The starting design was an 80-residue minibinder with three helices, modelled against a Cupin 2 conserved barrel domain-containing protein from Mycosphaerellales.

Target sequence: MSHYITTHDSTGQSVVSDKVPTAPHGHPIPGGRLEILYSSHDFPPSLETEKDIDQYAHDRTHGMENGICPSKGTAAAIVHIEPNAISAMHRTMSLDVMVIIEGVLEAHLEGGEVRTMRPGDSMVQRGTMHQWKNVTPDDGWAKAAGFSTAIQLPLVIAGKTLETEFRM

Starting binder: HLTDAQKVKIYKQDFKNSVDYFAYKTKKAIKNGEPKDYIDKLKELLAIAIAMYANPDLNEKIYKRVKRKVNRMTAQISGA

Backbone model:
Amino acid sequence: MSHYITTHDSTGQSVVSDKVPTAPHGHPIPGGRLEILYSSHDFPPSLETEKDIDQYAHDRTHGMENGICPSKGTAAAIVHIEPNAISAMHRTMSLDVMVIIEGVLEAHLEGGEVRTMRPGDSMVQRGTMHQWKNVTPDDGWAKAAGFSTAIQLPLVIAGKTLETEFRM
Amino acid sequence: HLTDAQKVKIYKQDFKNSVDYFAYKTKKAIKNGEPKDYIDKLKELLAIAIAMYANPDLNEKIYKRVKRKVNRMTAQISGA
Repeated sequence: MSHYITTHDSTGQSVVSDKVPTAPHGHPIPGGRLEILYSSHDFPPSLETEKDIDQYAHDRTHGMENGICPSKGTAAAIVHIEPNAISAMHRTMSLDVMVIIEGVLEAHLEGGEVRTMRPGDSMVQRGTMHQWKNVTPDDGWAKAAGFSTAIQLPLVIAGKTLETEFRM
Repeated sequence: HLTDAQKVKIYKQDFKNSVDYFAYKTKKAIKNGEPKDYIDKLKELLAIAIAMYANPDLNEKIYKRVKRKVNRMTAQISGA
């Protein structure tokens, strides 16, 4: 898979940046691998100085503060999920959009609801507890694209202040 | 209405689950030759979970504080 970032040359014409390799950089996560496609530490981002590309070049190999997106910005990633992997039931303080690219995932919510998701299906997590199960046949990997945005804090739902939580 | 003793039993079970989880993930990461910083974070999480499971003074205040730290550290190495 190739990863391209566009920018402007000294005359202001569009070009492909050479600041990062076009080969993806994956790193391990529990139950799979993550490839960060972009990260922005500001919203809206400033693009004039290419400082955003420099910050992404750092994040792609080192990860981000919250693992999903910068605390005041956005992130996009490809997640590869191991055969038969089951994540913790978990919540992160972000607004997440996930689109299935390959394989079959079950999304389990803390109230017992389950949705089976196939390529082209999407789910938005609005700071909600959820668990992913890779149910792809024949010990297959699953693959998804994720897009995350930082949210206003504190998040208070039904009188409870919600926080980042993992249930192993 | 759970008693304090019933709550502590729940807290210890949660840390026991964390011990099992992080022990497995650490072993797998070492076997796979994953980066040192990832393995070190898993080892730190494992050590915290073991210490809390073995803590004779575990109570709600300690549980909430340590669990918040474990949750933040886990998020740093996790996906969505």

The structures here were computed, and every effect on binding is a prediction drawn from them, not a measurement.

The binder's Lys25, Glu34, Pro35, Tyr38 and Ile77 gathered around the target's Pro28–Pro30 stretch. Its first and third helices met the target's C-terminal segment, Glu163–Met168. At the end of the binder, the backbone of Ala80 hydrogen-bonded to the target's His90, His130 and Trp132. This was the first working design.

## Candidate 1

Lys28Ile/Asn71Phe was expected to hurt binding badly. In helix 1, Lys28 had formed a salt bridge with target Glu82, while Asn71 in helix 3 had hydrogen-bonded to the backbone of target Thr164 and Phe166. Neither hydrophobic replacement can make such bonds, but no reliable pose emerged, and their effects could not be separated.

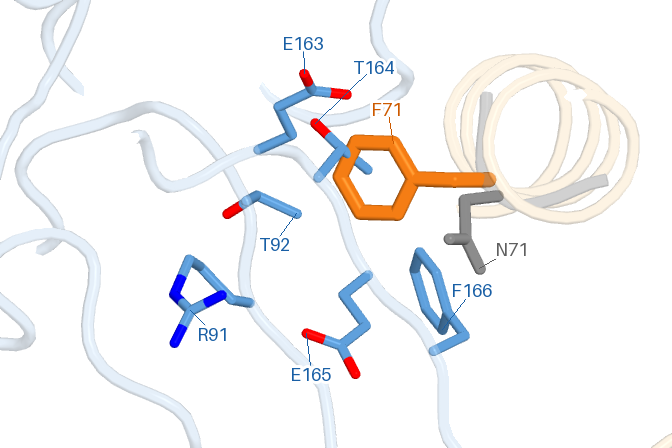
Asn71Phe overlaid on the earlier pose, with the old side chain gray, the new one orange and target residues, including Glu163–Phe166, blue. Throughout, dashed lines are the polar contacts of just the one model drawn; only those that persist from model to model count as bonds in the text.

## Candidate 2

Gln76Tyr, in helix 3, was expected to hurt. The glutamine had only grazed target Met64–Gly67, whereas tyrosine rested against Met64 and bonded to the backbone of target His62. However, binder Ala80 lost its hydrogen bonds to target His130 and Trp132, suggesting that accommodating the ring disturbed the binder's tail.

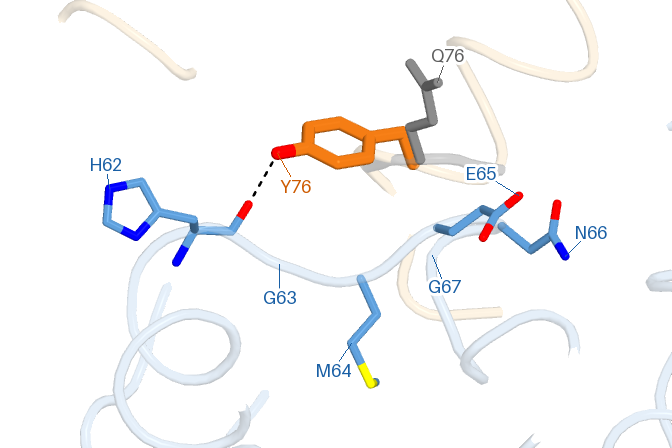
Gln76Tyr beside target His62–Gly67.

## Candidate 3

With Gln76Gly, predicted binding stayed about the same. Glycine still brushed target Asn66 and Gly67, so the glutamine side chain had probably contributed little. The working design kept Gln76.

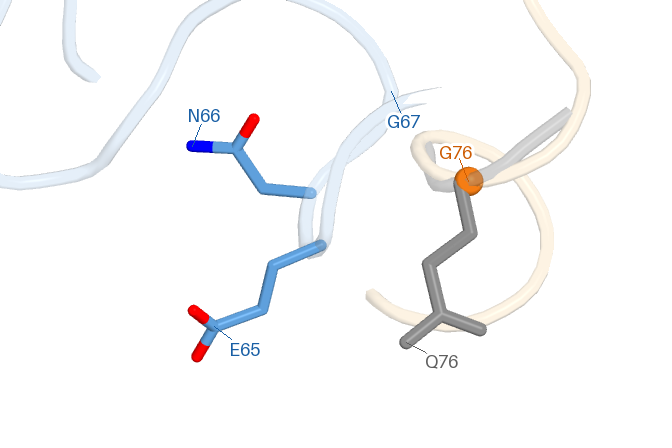
Gln76Gly near target Glu65, Asn66 and Gly67.

## Candidate 4

The helix 2 substitution Tyr38Leu was expected to hurt severely. Tyrosine had lain across target Pro28, Ile29 and Pro30, and with leucine the binder could not be placed with confidence. Aromatic rings stack well against proline, and a smaller, branched side chain probably could not replace that flat surface.

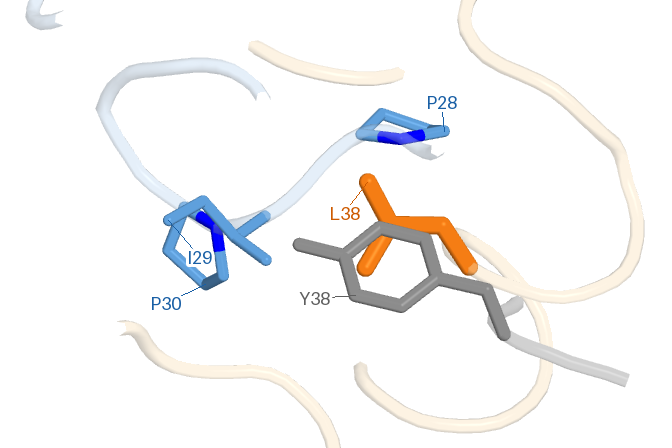
Tyr38Leu with target Pro28, Ile29 and Pro30.

## Candidate 5

Ile77Trp, at the end of helix 3, was expected to hurt binding. Isoleucine had touched target Pro30, but tryptophan met target His27 instead, and binder Asn17 lost contact with target Met168. The bulkier ring may have nudged the binder out of its fit.

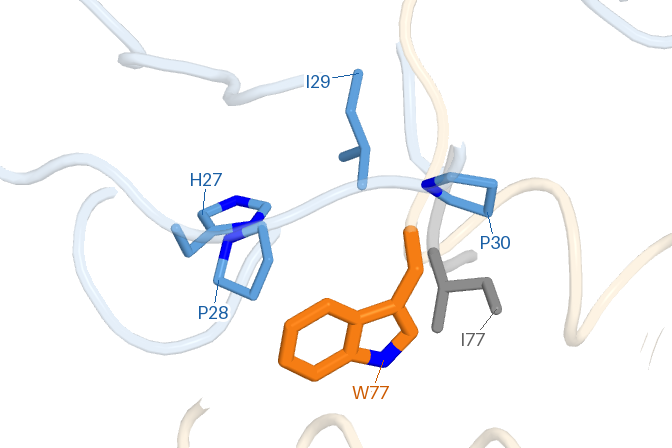
Ile77Trp alongside target His27–Pro30.

## Candidate 6

Together, Glu34Phe/Lys67Glu were expected to hurt a great deal. The loop residue Glu34 had leaned on target Pro28 and paired with target Arg33, while Lys67 in helix 3 had bonded to the backbone of target Phe166. No dependable pose remained. Removing the first charge or reversing the second could each have been responsible.

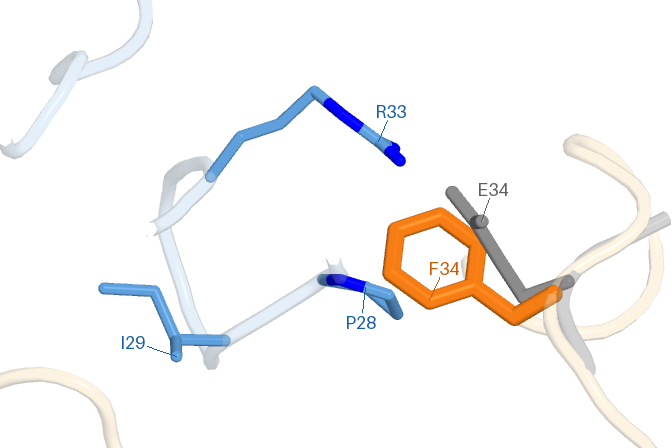
Glu34Phe overlaid on the earlier pose, with target Pro28, Ile29 and Arg33.

## Candidate 7

Tyr38Val/Lys67Arg was expected to hurt. The binder adopted a different pose, in which Val38 had no consistent partner and Arg67 merely skimmed target Arg167 and Met168. Losing the ring over the target's prolines was a plausible cause, as with leucine, although the Lys67 hydrogen bond disappeared too.

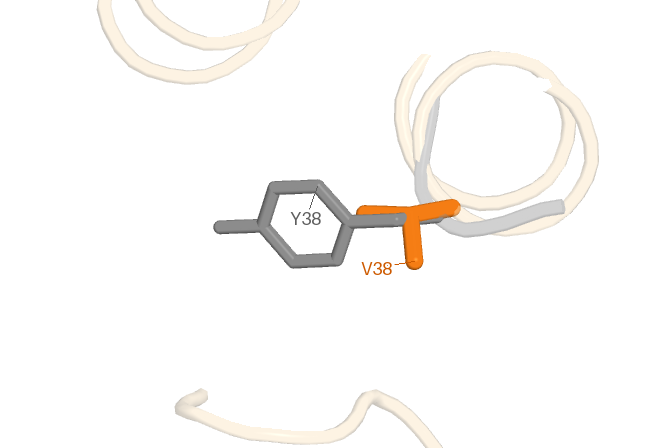
Tyr38Val with the old binder overlaid on the new pose and no target residue near enough to draw.

## Candidate 8

In helix 1, Asn17Asp/Lys25Gln was expected to hurt greatly. Asn17 had contacted target Met168, and Lys25 had lain against target Pro30. A new negative charge beside methionine may have been unfavorable, but without a trustworthy pose the cause stayed uncertain.

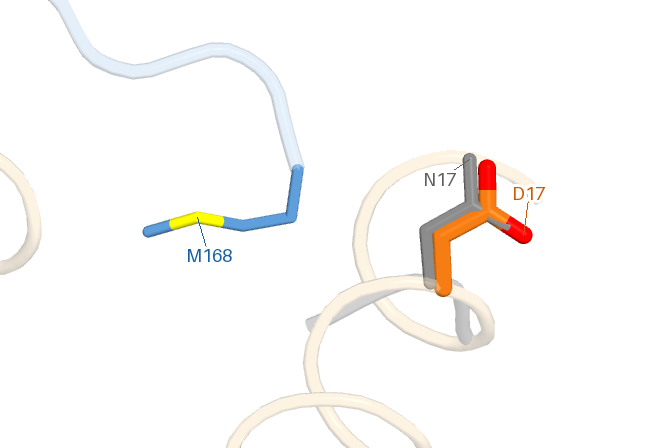
Asn17Asp overlaid on the earlier pose, beside target Met168.

## Candidate 9

Glu34Arg/Tyr38Trp was expected to hurt badly, and it yielded no convincing pose. Arginine put a positive charge where glutamate had paired with target Arg33, inviting repulsion. Tryptophan kept position 38 aromatic but may have been too large for the seat on target Pro28–Pro30.

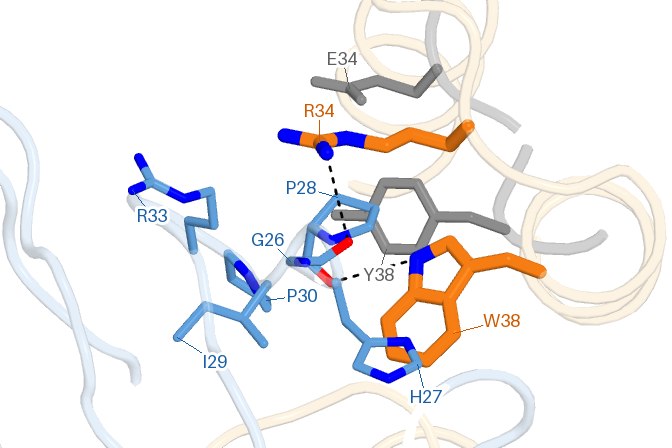
Glu34Arg and Tyr38Trp with target Gly26–Pro30 and Arg33.

## Candidate 10

The helix 3 pair Asn71Leu/Thr74Glu was expected to hurt severely. Leucine could not reproduce the asparagine's hydrogen bonds to the target backbone, and glutamate brought charge to where threonine had met the target's hydrophobic Phe166 and Met168. Either might explain why no clear pose was found.

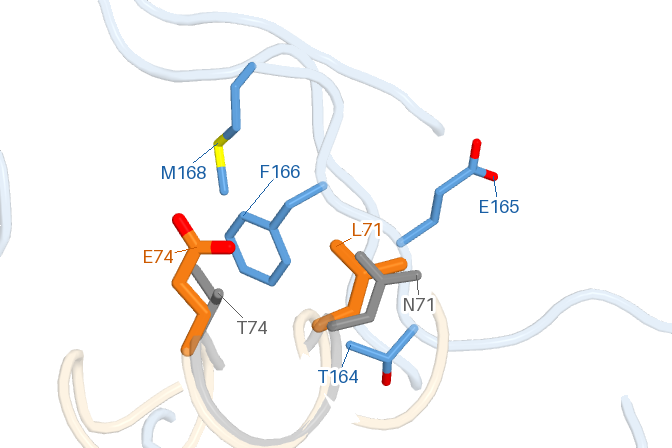
Asn71Leu and Thr74Glu overlaid on the earlier pose, with target Thr164–Phe166 and Met168.

## Candidate 11

Phe22Lys/Glu34Leu was expected to hurt binding heavily. It replaced a helix 1 ring against target Met168 with a charged chain and removed the salt bridge to target Arg33. The binder's placement became uncertain, as in every candidate that changed Glu34, though that residue was never changed alone.

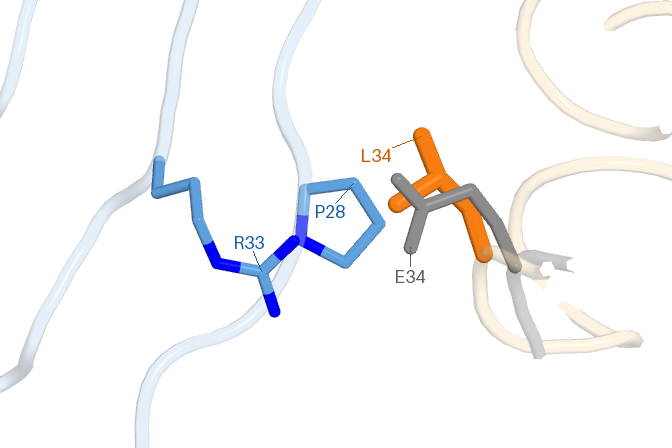
Glu34Leu overlaid on the earlier pose, near target Pro28 and Arg33.

## Candidate 12

On its own, Asn17Met was expected to hurt greatly. The pose shifted, and residue 17 left target Met168 for target Met89, His108 and Gln131. Binder Ala80 also lost its hydrogen bonds to target His90, His130 and Trp132. The new contacts apparently could not make up for the original arrangement.

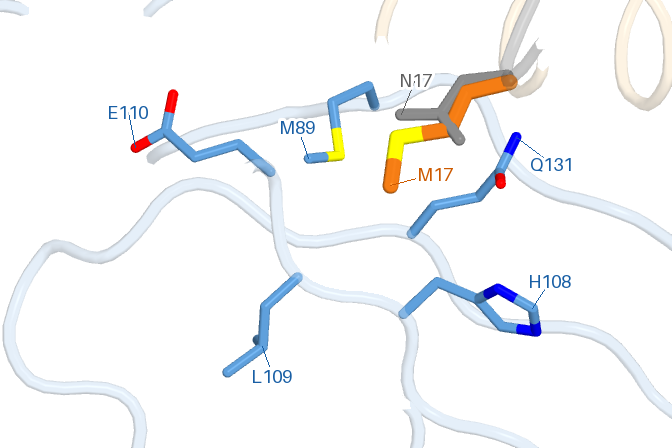
Asn17Met with the old binder overlaid on the new pose, near target Met89, His108 and Gln131.

## Candidate 13

Lys25Arg was expected to make little difference. Arginine lay against target Pro30 just as lysine had, probably because both offer a long hydrocarbon stem. The starting sequence remained the working design.

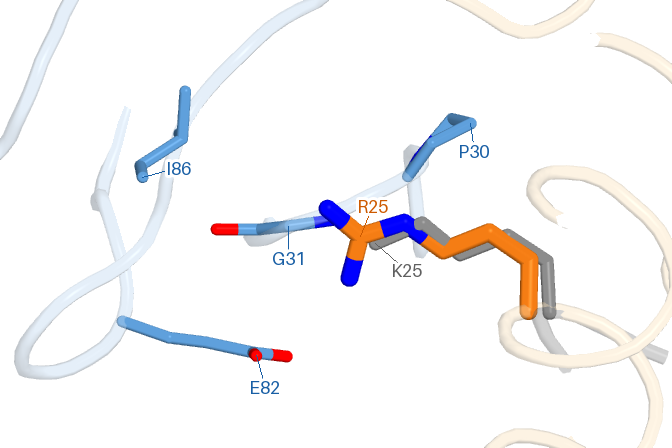
Lys25Arg with target Pro30, Gly31, Glu82 and Ile86.

## Candidate 14

Ala80Phe, at the binder's C-terminus, was expected to help. Alanine had engaged the target through backbone hydrogen bonds. Phenylalanine kept them and set its ring among target Leu34, Ile68, Ala77, Asp96, Met98, Gly146 and Phe147. It appeared to fill a largely hydrophobic pocket that a methyl group could not reach, and it joined the working design.

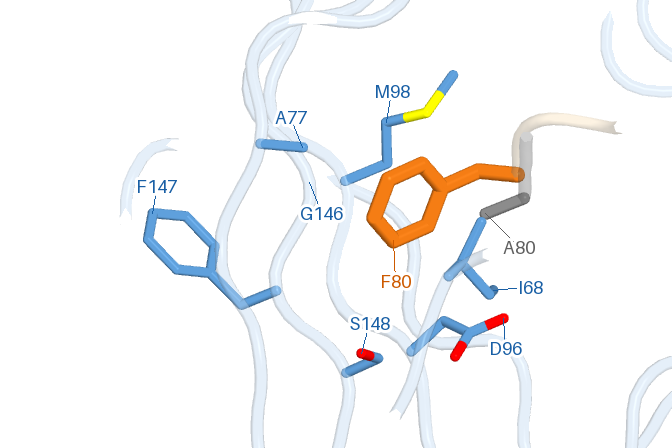
Ala80Phe among target residues including Ile68, Ala77, Asp96, Met98 and Phe147.

## Candidate 15

Added to the Phe80 design, Ser18Met/Lys25Tyr was expected to help further. In helix 1, Tyr25 covered target Gly31 as well as Pro30, while Met18, like the serine before it, only grazed target Met168. Binder Tyr21 gained contact with target Pro30, and binder Thr74 lost contact with Met168.

More aromatic surface around the proline was the likeliest explanation, though neither substitution was tested alone. Both were carried forward.

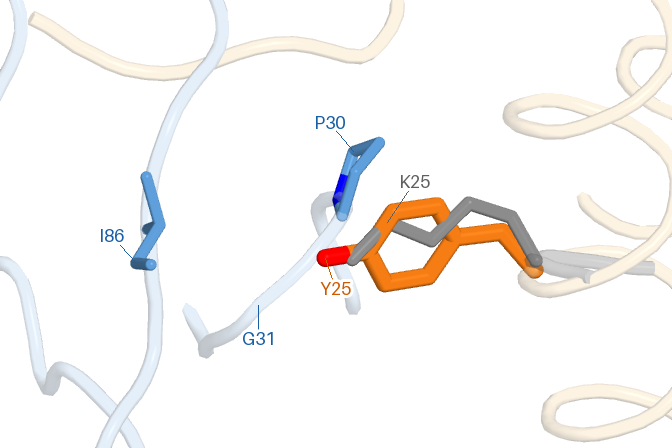
Lys25Tyr next to target Pro30, Gly31 and Ile86.

## Candidate 16

Gln76Asn was expected to neither help nor hurt. In the updated working design, Gln76 bonded to the backbone of target Glu65. The shorter asparagine kept that bond, nestled against Glu65 and also bonded to the backbone of target Met64. The contacts did not explain the lack of gain, and Gln76 stayed.

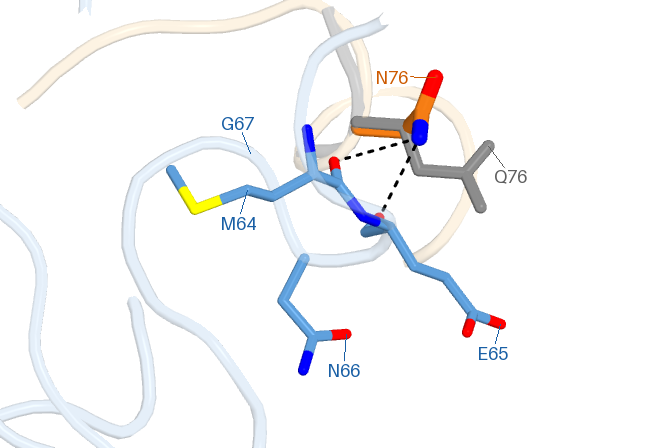
Gln76Asn beside target Met64–Gly67.

## Candidate 17

Phe80Tyr left predicted binding essentially unchanged. Tyrosine occupied the same pocket, touching target Val79 in place of Phe147 and hydrogen-bonding to the backbone of target Gly146. Its own backbone regained a bond to target His130 that the working design by then lacked. The cost of burying a hydroxyl may have offset these additions, and Phe80 was retained.

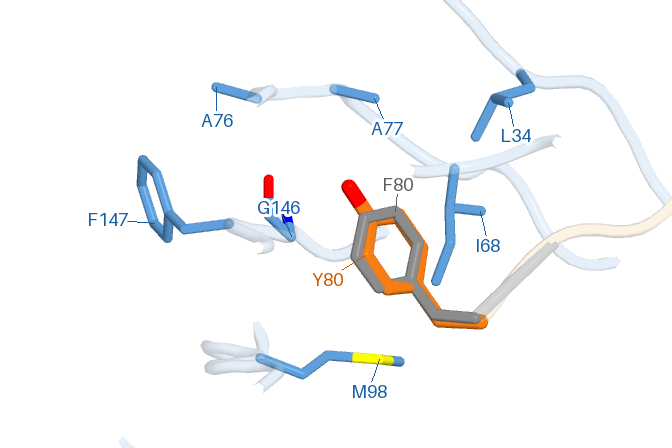
Phe80Tyr among target residues including Leu34, Ile68, Met98, Gly146 and Phe147.

## The final design

The best design was candidate 15, carrying Ser18Met/Lys25Tyr/Ala80Phe. Together these substitutions were expected to help greatly relative to the start, and the interface was modelled with confidence.

Final binder: HLTDAQKVKIYKQDFKNMVDYFAYYTKKAIKNGEPKDYIDKLKELLAIAIAMYANPDLNEKIYKRVKRKVNRMTAQISGF

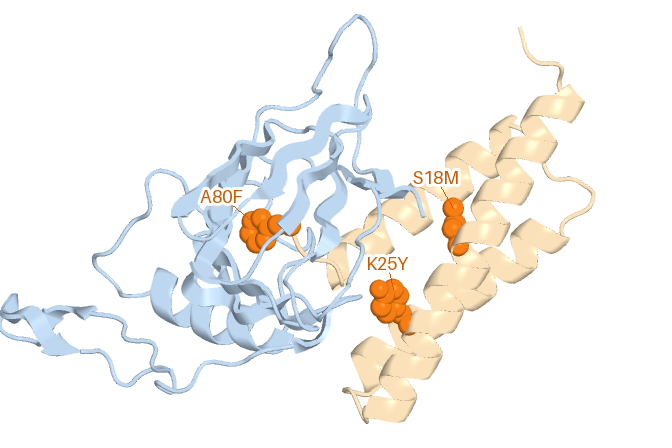
The final complex, with the target pale blue, the binder pale orange and the side chains of Ser18Met/Lys25Tyr/Ala80Phe as orange spheres.

## What this target wants

The predictions favored phenylalanine or tyrosine at binder position 80, with the ring in the target's pocket and the backbone bonded to target His90 and Trp132. They also favored aromatic cover over target Pro28–Gly31, most clearly from binder Tyr38 and probably from Tyr21 and Tyr25.

Along the target's C-terminal segment, the best design kept binder Asn17, Tyr21 and Phe22 against Met168, and the small binder residues Thr74, Ala75 and Ser78 against Phe166. Binder Lys67 and Asn71 supplied hydrogen bonds to the target backbone, while Lys28, Glu34 and Arg68 paired with target Glu82, Arg33 and Glu163, respectively. Most of these binder residues were changed only in pairs or not at all, so their individual importance remained uncertain.

The predictions argued against smaller aliphatic residues at binder position 38, methionine at 17, tyrosine at 76, tryptophan at 77, and paired substitutions that stripped away the polar bonds. Added bulk fared best where it met available target surface while leaving the existing fit largely intact.